Designing a minibinder for a phage tail terminator protein

A phenylalanine on a loop is the most distinctive residue of this site, with a glutamate nearby and hydrophobic strands alongside. The target is a phage tail terminator family protein from Apilactobacillus, possibly one domain of it, and the binder is a helical protein of 64 residues.

Target sequence: MLLELINSKLVDIFGENITIYRENVKAGFEEPAFFVPSSSIKSKPLLNKVYNIVYSCQVIYFPRPDHVNDDIESTELDLTFNFLDLKDYTVHNREFTKSDDALVFTFDIYGWVNPNKEGTKMKNLAN

Starting binder: MTEGESAVLAANEALARGNQEYTDLAVALFNILRKKHRRGTLTPEEERKVRRLEKELMELIAED

The predicted pose of the binder on its target:
Amino acid sequence: MLLELINSKLVDIFGENITIYRENVKAGFEEPAFFVPSSSIKSKPLLNKVYNIVYSCQVIYFPRPDHVNDDIESTELDLTFNFLDLKDYTVHNREFTKSDDALVFTFDIYGWVNPNKEGTKMKNLAN
Amino acid sequence: MTEGESAVLAANEALARGNQEYTDLAVALFNILRKKHRRGTLTPEEERKVRRLEKELMELIAED
Repeated sequence: MLLELINSKLVDIFGENITIYRENVKAGFEEPAFFVPSSSIKSKPLLNKVYNIVYSCQVIYFPRPDHVNDDIESTELDLTFNFLDLKDYTVHNREFTKSDDALVFTFDIYGWVNPNKEGTKMKNLAN
Repeated sequence: MTEGESAVLAANEALARGNQEYTDLAVALFNILRKKHRRGTLTPEEERKVRRLEKELMELIAED
């Protein structure tokens, strides 16, 4: 699943001790932390012969409260140089935006999903 | 009910909408809630800001 690939990549880049919040955030106040809820991924169909779906992904980083600017800058550089792929997917259209005291990181993942197996079964193959 | 839980739900729903305005509001709300967690309390001005941001997010979500 794409959320799991994002989580694994963040661990690869920042280490196993980094805090990542994925769901229901009642305990999502540790700092520093990445915030990657399931709602952070939006899918759209494409009319493209190579890919038929794009996933628009958002990752939010809440930095150390006493090192905000330096932590954001360092994290942005680490993501820039290391967040290049998610397993077999290439990361596209990476964009960084500073919002208040947080780093908002967005990117696109292109994929192919089999749109309809039933259409194949409805082909008459000699019944 | 805690104001933090309601605000968190509103912020999460706003992030699901995926536009810049919703993201900026959600991040601002999360940052105030994180400040509350660190200090244990908010000033009256900060409490009013939490309620305003939550209301604004809920209204945007309802219109969408």

Every structure and binding effect here is computed, not measured. Each candidate makes one or more swaps in the template, the best design so far, and is compared with it. Residues belong to the binder unless marked as the target's.

Problem: Is there any predicted binding benefit from F30->G/L33->T/R34->M?

Solution: None. It's a large liability, with no reliable pose. In the template's helix 2, F30 rests on target V25, F35 and F62, L33 on target F29, and R34 forms a salt bridge with target E31. Losing the ring and the charge, and adding a helix-weakening glycine, could all contribute.

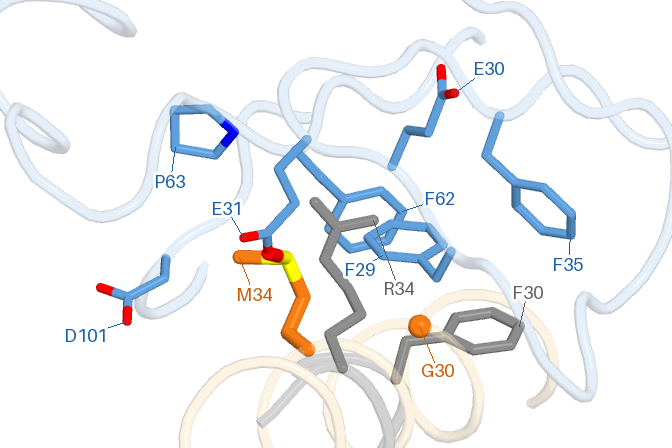
R34->M and F30->G near target F29, E31, F35 and F62, with old side chains gray, new ones orange and target residues blue. In every panel, a dashed line is a polar contact in that particular model; the text goes by what most predictions agree on, which may be fewer bonds.

Problem: In the model, does L15->M/N31->G/L33->M tighten or loosen the complex?

Solution: It loosens the modelled complex, and the pose becomes uncertain. L15 in helix 1 lay against target F35 and I60, N31 hydrogen-bonded to target D100, and L33 met target F29. Methionine stays hydrophobic whereas glycine has no side chain to bond with, but the effects cannot be separated.

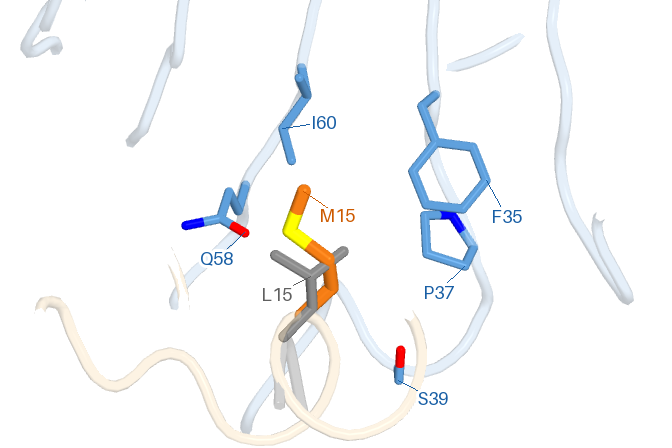
L15->M laid onto the template's pose, near target F35, P37 and I60.

Problem: True or false: relative to the template, E56->R is predicted to favor binding.

Solution: True, and it becomes the template. Neither residue at this helix 3 position touches the target steadily. Elsewhere, N12, T23 and V27 gain packing on target N24, Q58 and A102 respectively, while L15 loses packing and R34 a hydrogen bond. The contacts don't explain how this distant charge reversal helps.

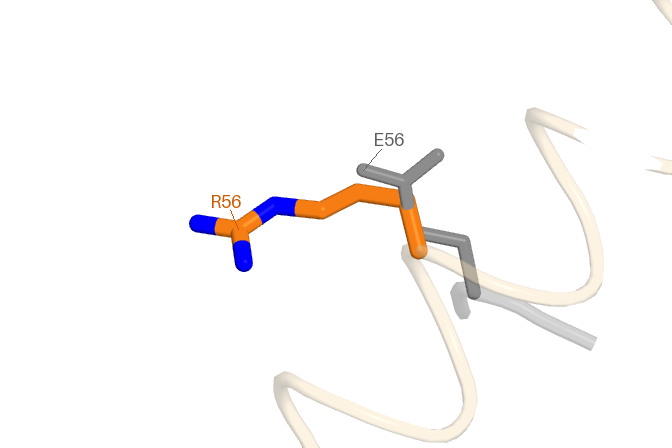
E56->R, with no target residue close enough to draw.

Problem: Would you expect A16->R/N31->Q/H37->R to make the binder stick better?

Solution: No, predicted binding is much worse, and no dependable pose emerges. The backbone of A16 bonded to target K42, N31 met target F62 and D100, and H37 touched target G28. All three replacements are longer, so crowding is possible, as is repulsion between R16 and target K42.

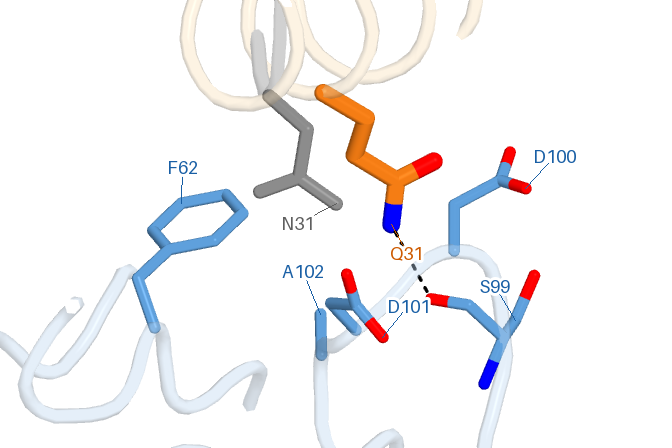
N31->Q near target F62, D100 and D101.

Problem: Should the L15->F variant be considered a predicted downgrade?

Solution: Yes, a downgrade. Leucine only grazes target F35 and I60 in this template, and phenylalanine packs against both, yet N12 loses contact with target N24. The larger ring may nudge helix 1 out of place.

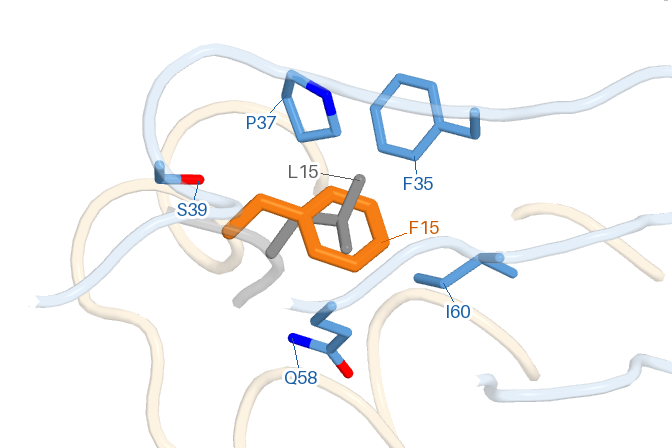
L15->F beside target F35 and I60.

Problem: True or false: the R38->Q variant is predicted to bind less tightly than the template.

Solution: True. At the far end of helix 2, R38 forms a salt bridge with target E31 and leans on target P65. Shorter, neutral glutamine loses the bridge and only brushes the proline. That probably outweighs a new contact between V8 and target A27.

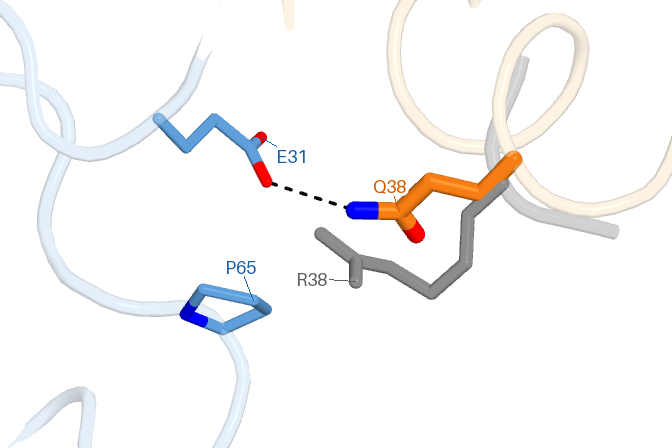
R38->Q near target E31 and P65.

Problem: Does F30->I bring any binding benefit in the model?

Solution: Yes, a predicted benefit, and the swap is carried forward. Phenylalanine touched target V25, F29, F35 and F62, whereas isoleucine packs only on target F62. It still suits a hydrophobic patch, but the contacts don't account for the gain.

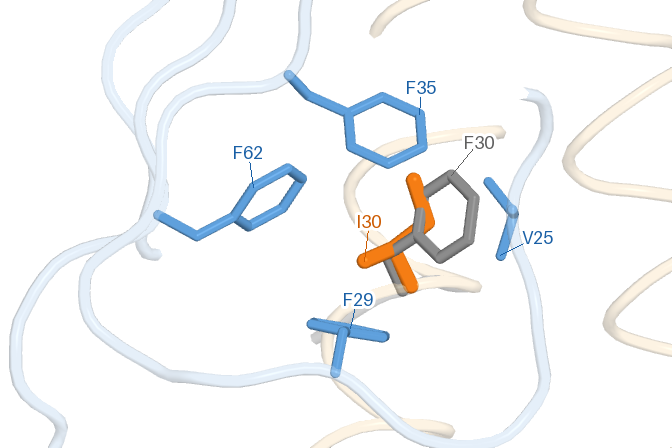
F30->I among target V25, F29, F35 and F62.

Problem: Does V8->A/A16->Q tighten or loosen the modelled complex?

Solution: It tightens the modelled complex, and both helix 1 swaps enter the template. V8 skimmed target V25 and K26, while A8 settles against target V25. Q16 keeps the backbone hydrogen bond to target K42. The smaller alanine may allow a closer fit, though neither swap is tested alone.

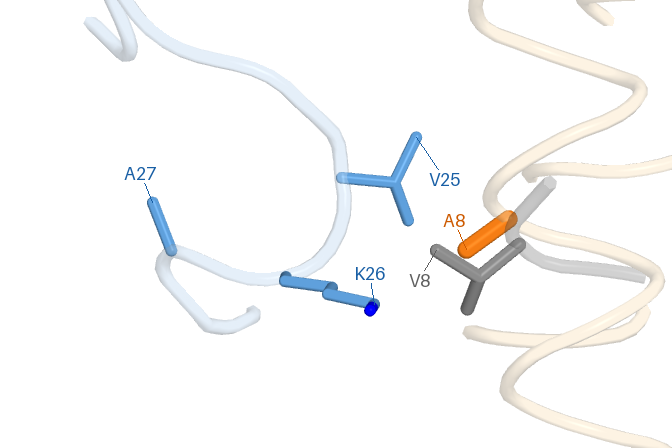
V8->A near target V25, K26 and A27.

Problem: True or false: R34->Q would favor binding in the prediction.

Solution: False; it is predicted to disfavor binding strongly. Arginine made a salt bridge with target E31, packed on target F62 and bonded to the backbone of target P63. Glutamine bonds instead to the backbone of target G28 and F29, while L33 and H37 lose their packing on target F29. In this template, the new bonds apparently do not repay the losses.

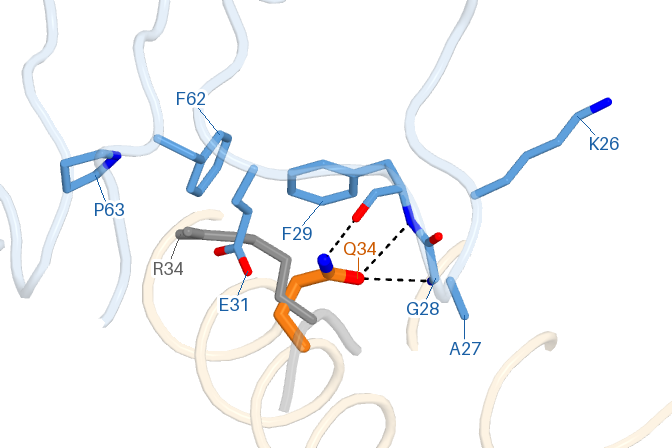
R34->Q near target G28, F29, E31, F62 and P63.

Problem: In your view, does D24->R/I30->F/R34->Q make the modelled binder stick better?

Solution: Yes, predicted binding improves, and all three swaps are kept. R24, in helix 2, gives up aspartate's hydrogen bond to target S99 and only grazes target S99 and D100. F30 packs on target F29, F35 and F62, where isoleucine in the template met target V25, F35 and F62. Q34 again bonds to the loop backbone and now also to target E31. N12 and L15 gain hydrogen bonds to target N24 and S39. Since R34->Q alone fares badly, its value seems to depend on one or both companions.

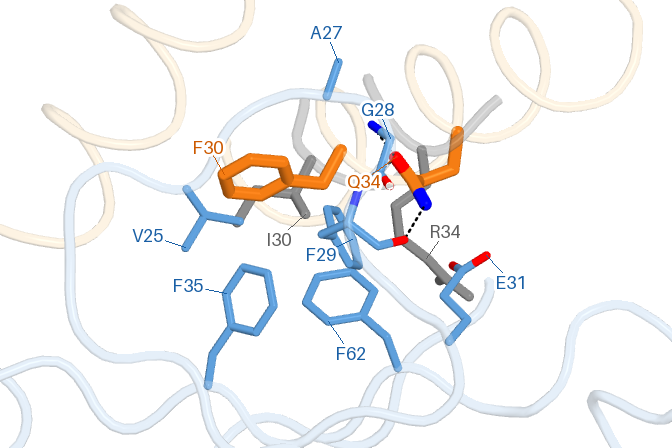
R34->Q and I30->F near target G28, F29, E31, F35 and F62.

Problem: Is the R17->H/R24->A/R38->F variant a computed downgrade from the template?

Solution: Yes, a steep one, without a trustworthy pose. R17 and R24 had only glancing contacts, with target K42 and with target S99 and D100. Phenylalanine cannot replace the R38 salt bridge to target E31, a plausible cause, although three positive charges vanish together.

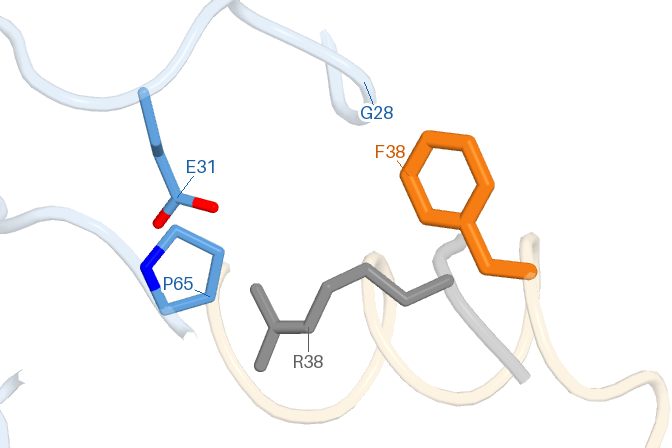
R38->F laid onto the template's pose, near target G28, E31 and P65.

Problem: True or false: the Q34->N variant binds less tightly in the model.

Solution: True, predicted binding is weaker. Asparagine keeps the hydrogen bonds to target G28 and E31 but loses the one to the backbone of target F29, along with packing on target G28. One carbon shorter, it seems unable to reach all of glutamine's partners.

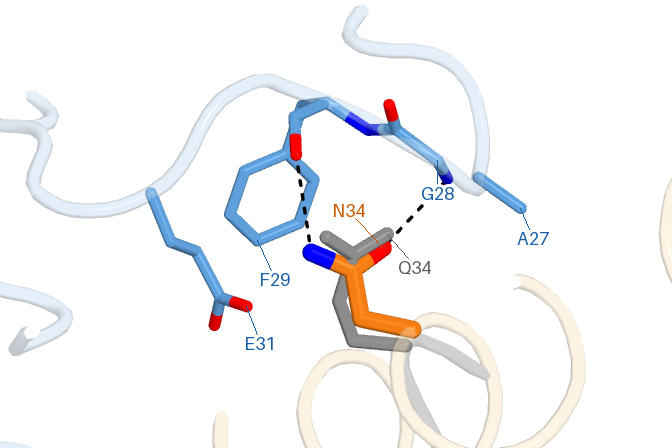
Q34->N beside target G28, F29 and E31.

Problem: Can any binding benefit be expected from G18->Q/R24->K/A28->K?

Solution: None. It's a large predicted liability, and the docking is unreliable. G18, in a loop, lay just within reach of target Q58, while R24 and A28 skirted target D100. Lysines might seem to suit that acid, but replacing glycine could strain the turn. No single swap can be blamed.

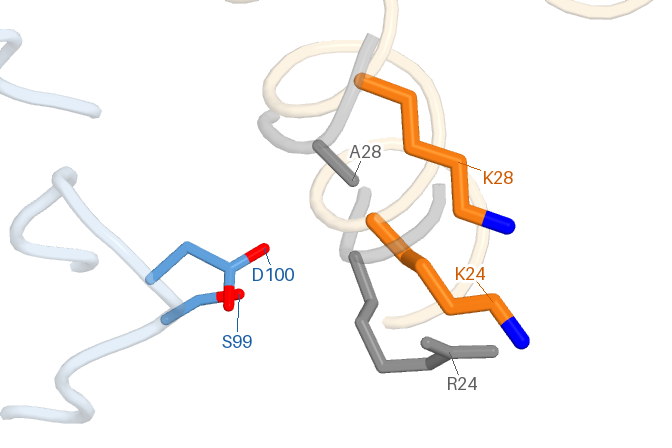
R24->K and A28->K near target S99 and D100.

Problem: Computationally, does F30->V tighten or loosen the complex?

Solution: It loosens the modelled complex. Valine keeps target F29 and F62 and adds target V25, but misses target F35. N12 and L15 also lose hydrogen bonds. Isoleucine did well here in an earlier template, so a ring is not always needed; valine may simply be too small for this one.

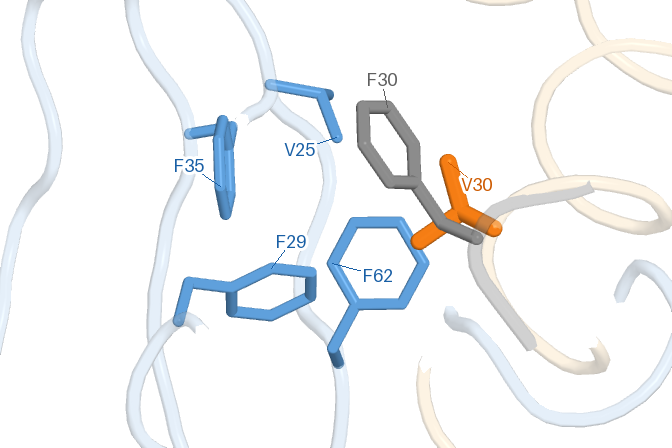
F30->V among target V25, F29, F35 and F62.

Problem: True or false: E3->I/R24->D is expected to favor binding.

Solution: False; predicted binding suffers greatly. Position 3 in helix 1 has no steady contact either way. D24 regains its hydrogen bond to target S99, but the pose shifts and N12 loses its bonds to target N24 and V25. Aspartate may sit less well than arginine near acidic target D100, though the other swap could contribute.

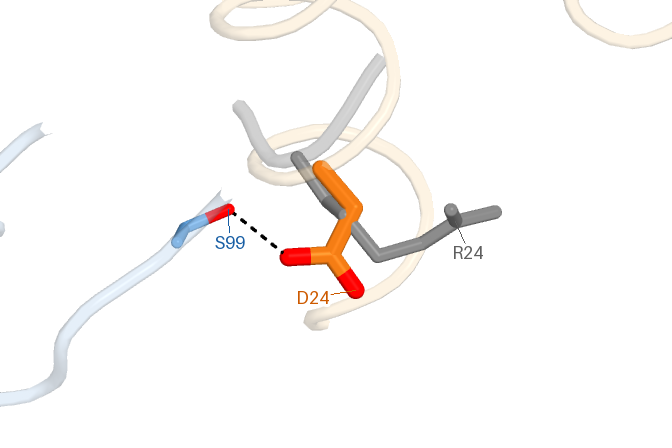
R24->D beside target S99.

Problem: Would you predict that R24->Y/H37->M makes the binder stick better?

Solution: No, predicted binding is far worse, with no convincing pose. Tyrosine removes the positive charge near target D100, and methionine replaces the ring resting on target G28. Either change could matter.

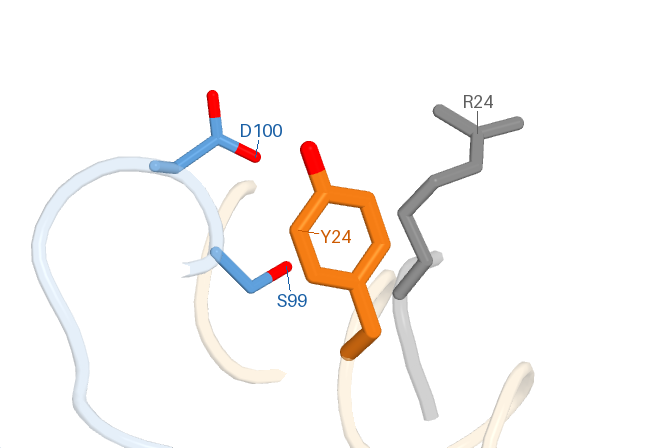
R24->Y laid onto the template's pose, near target S99 and D100.

Problem: Should the Q34->R variant count as a downgrade in the model?

Solution: Yes, a large predicted downgrade. Arginine restores the salt bridge to target E31 and bonds to the backbone of target P63 and D101, but abandons the backbone of target G28 and F29. N12 and N31 each lose a hydrogen bond too. The preference is now the reverse of the earlier one, which suggests that positions 24 and 30, singly or together, decide what fits here.

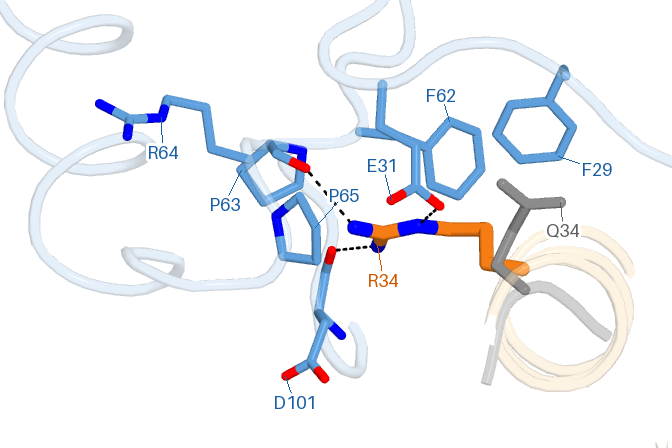
Q34->R near target F29, E31, P63 and D101.

Problem: True or false: the T23->S/R38->E variant is predicted to bind less tightly.

Solution: True, far less tightly, and the pose is in doubt. T23, in helix 2, bonded to target Q58 and packed on target I60 and V104. Serine keeps the hydroxyl but lacks the methyl, while E38 puts a negative charge where arginine paired with target E31. Repulsion is a likely contributor.

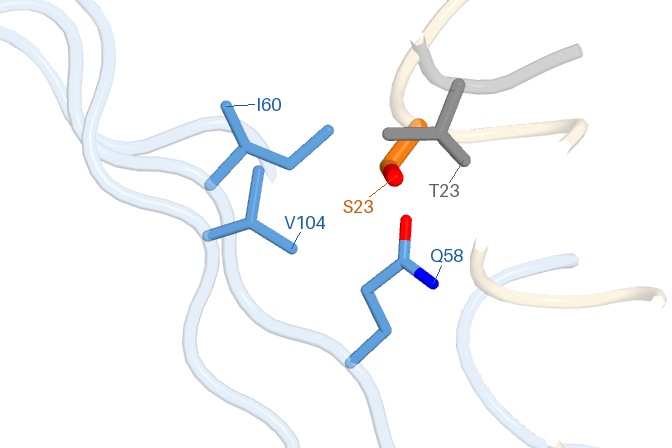
T23->S near target Q58, I60 and V104.

The best design carries V8->A/A16->Q/D24->R/R34->Q/E56->R, with F30 restored. It is predicted to bind far better than the start, through a confidently modelled interface.

Final binder: MTEGESAALAANEALQRGNQEYTRLAVALFNILQKKHRRGTLTPEEERKVRRLEKRLMELIAED

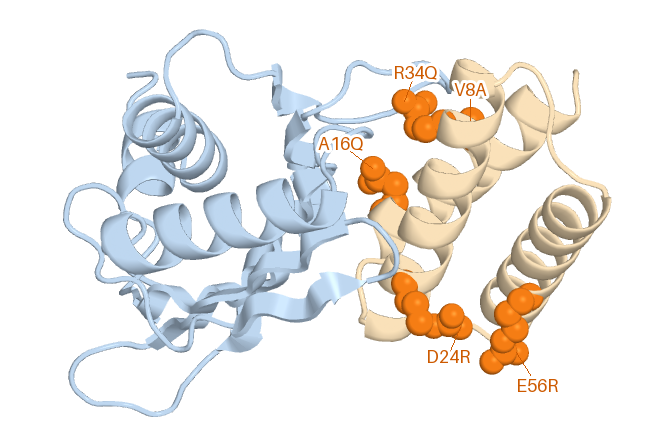
The whole final complex, with the target pale blue, the binder pale orange and side chains that differ from the start as orange spheres.

The predictions favor an interface carried mainly by helix 2. It needs a sizeable hydrophobic residue at 30 against target F29, F35 and F62, and arginine at 38 for target E31. Glutamine at 34 suits the target's G28 to E31 loop when R24 and F30 accompany it. T23, V27, N31 and H37 supply further packing and hydrogen bonds, though none is tested alone. On helix 1, N12 bonds to the backbone of target N24 and V25, leucine at 15 meets target F35, and the backbone at 16 holds target K42.

In the best design, the predictions weigh against shrinking 30 to valine and against asparagine or arginine at 34. They also disfavor phenylalanine at 15 and loss of the positive charge at 38. Every candidate that replaces R24 fares badly, always alongside other swaps, so keeping it is the cautious choice.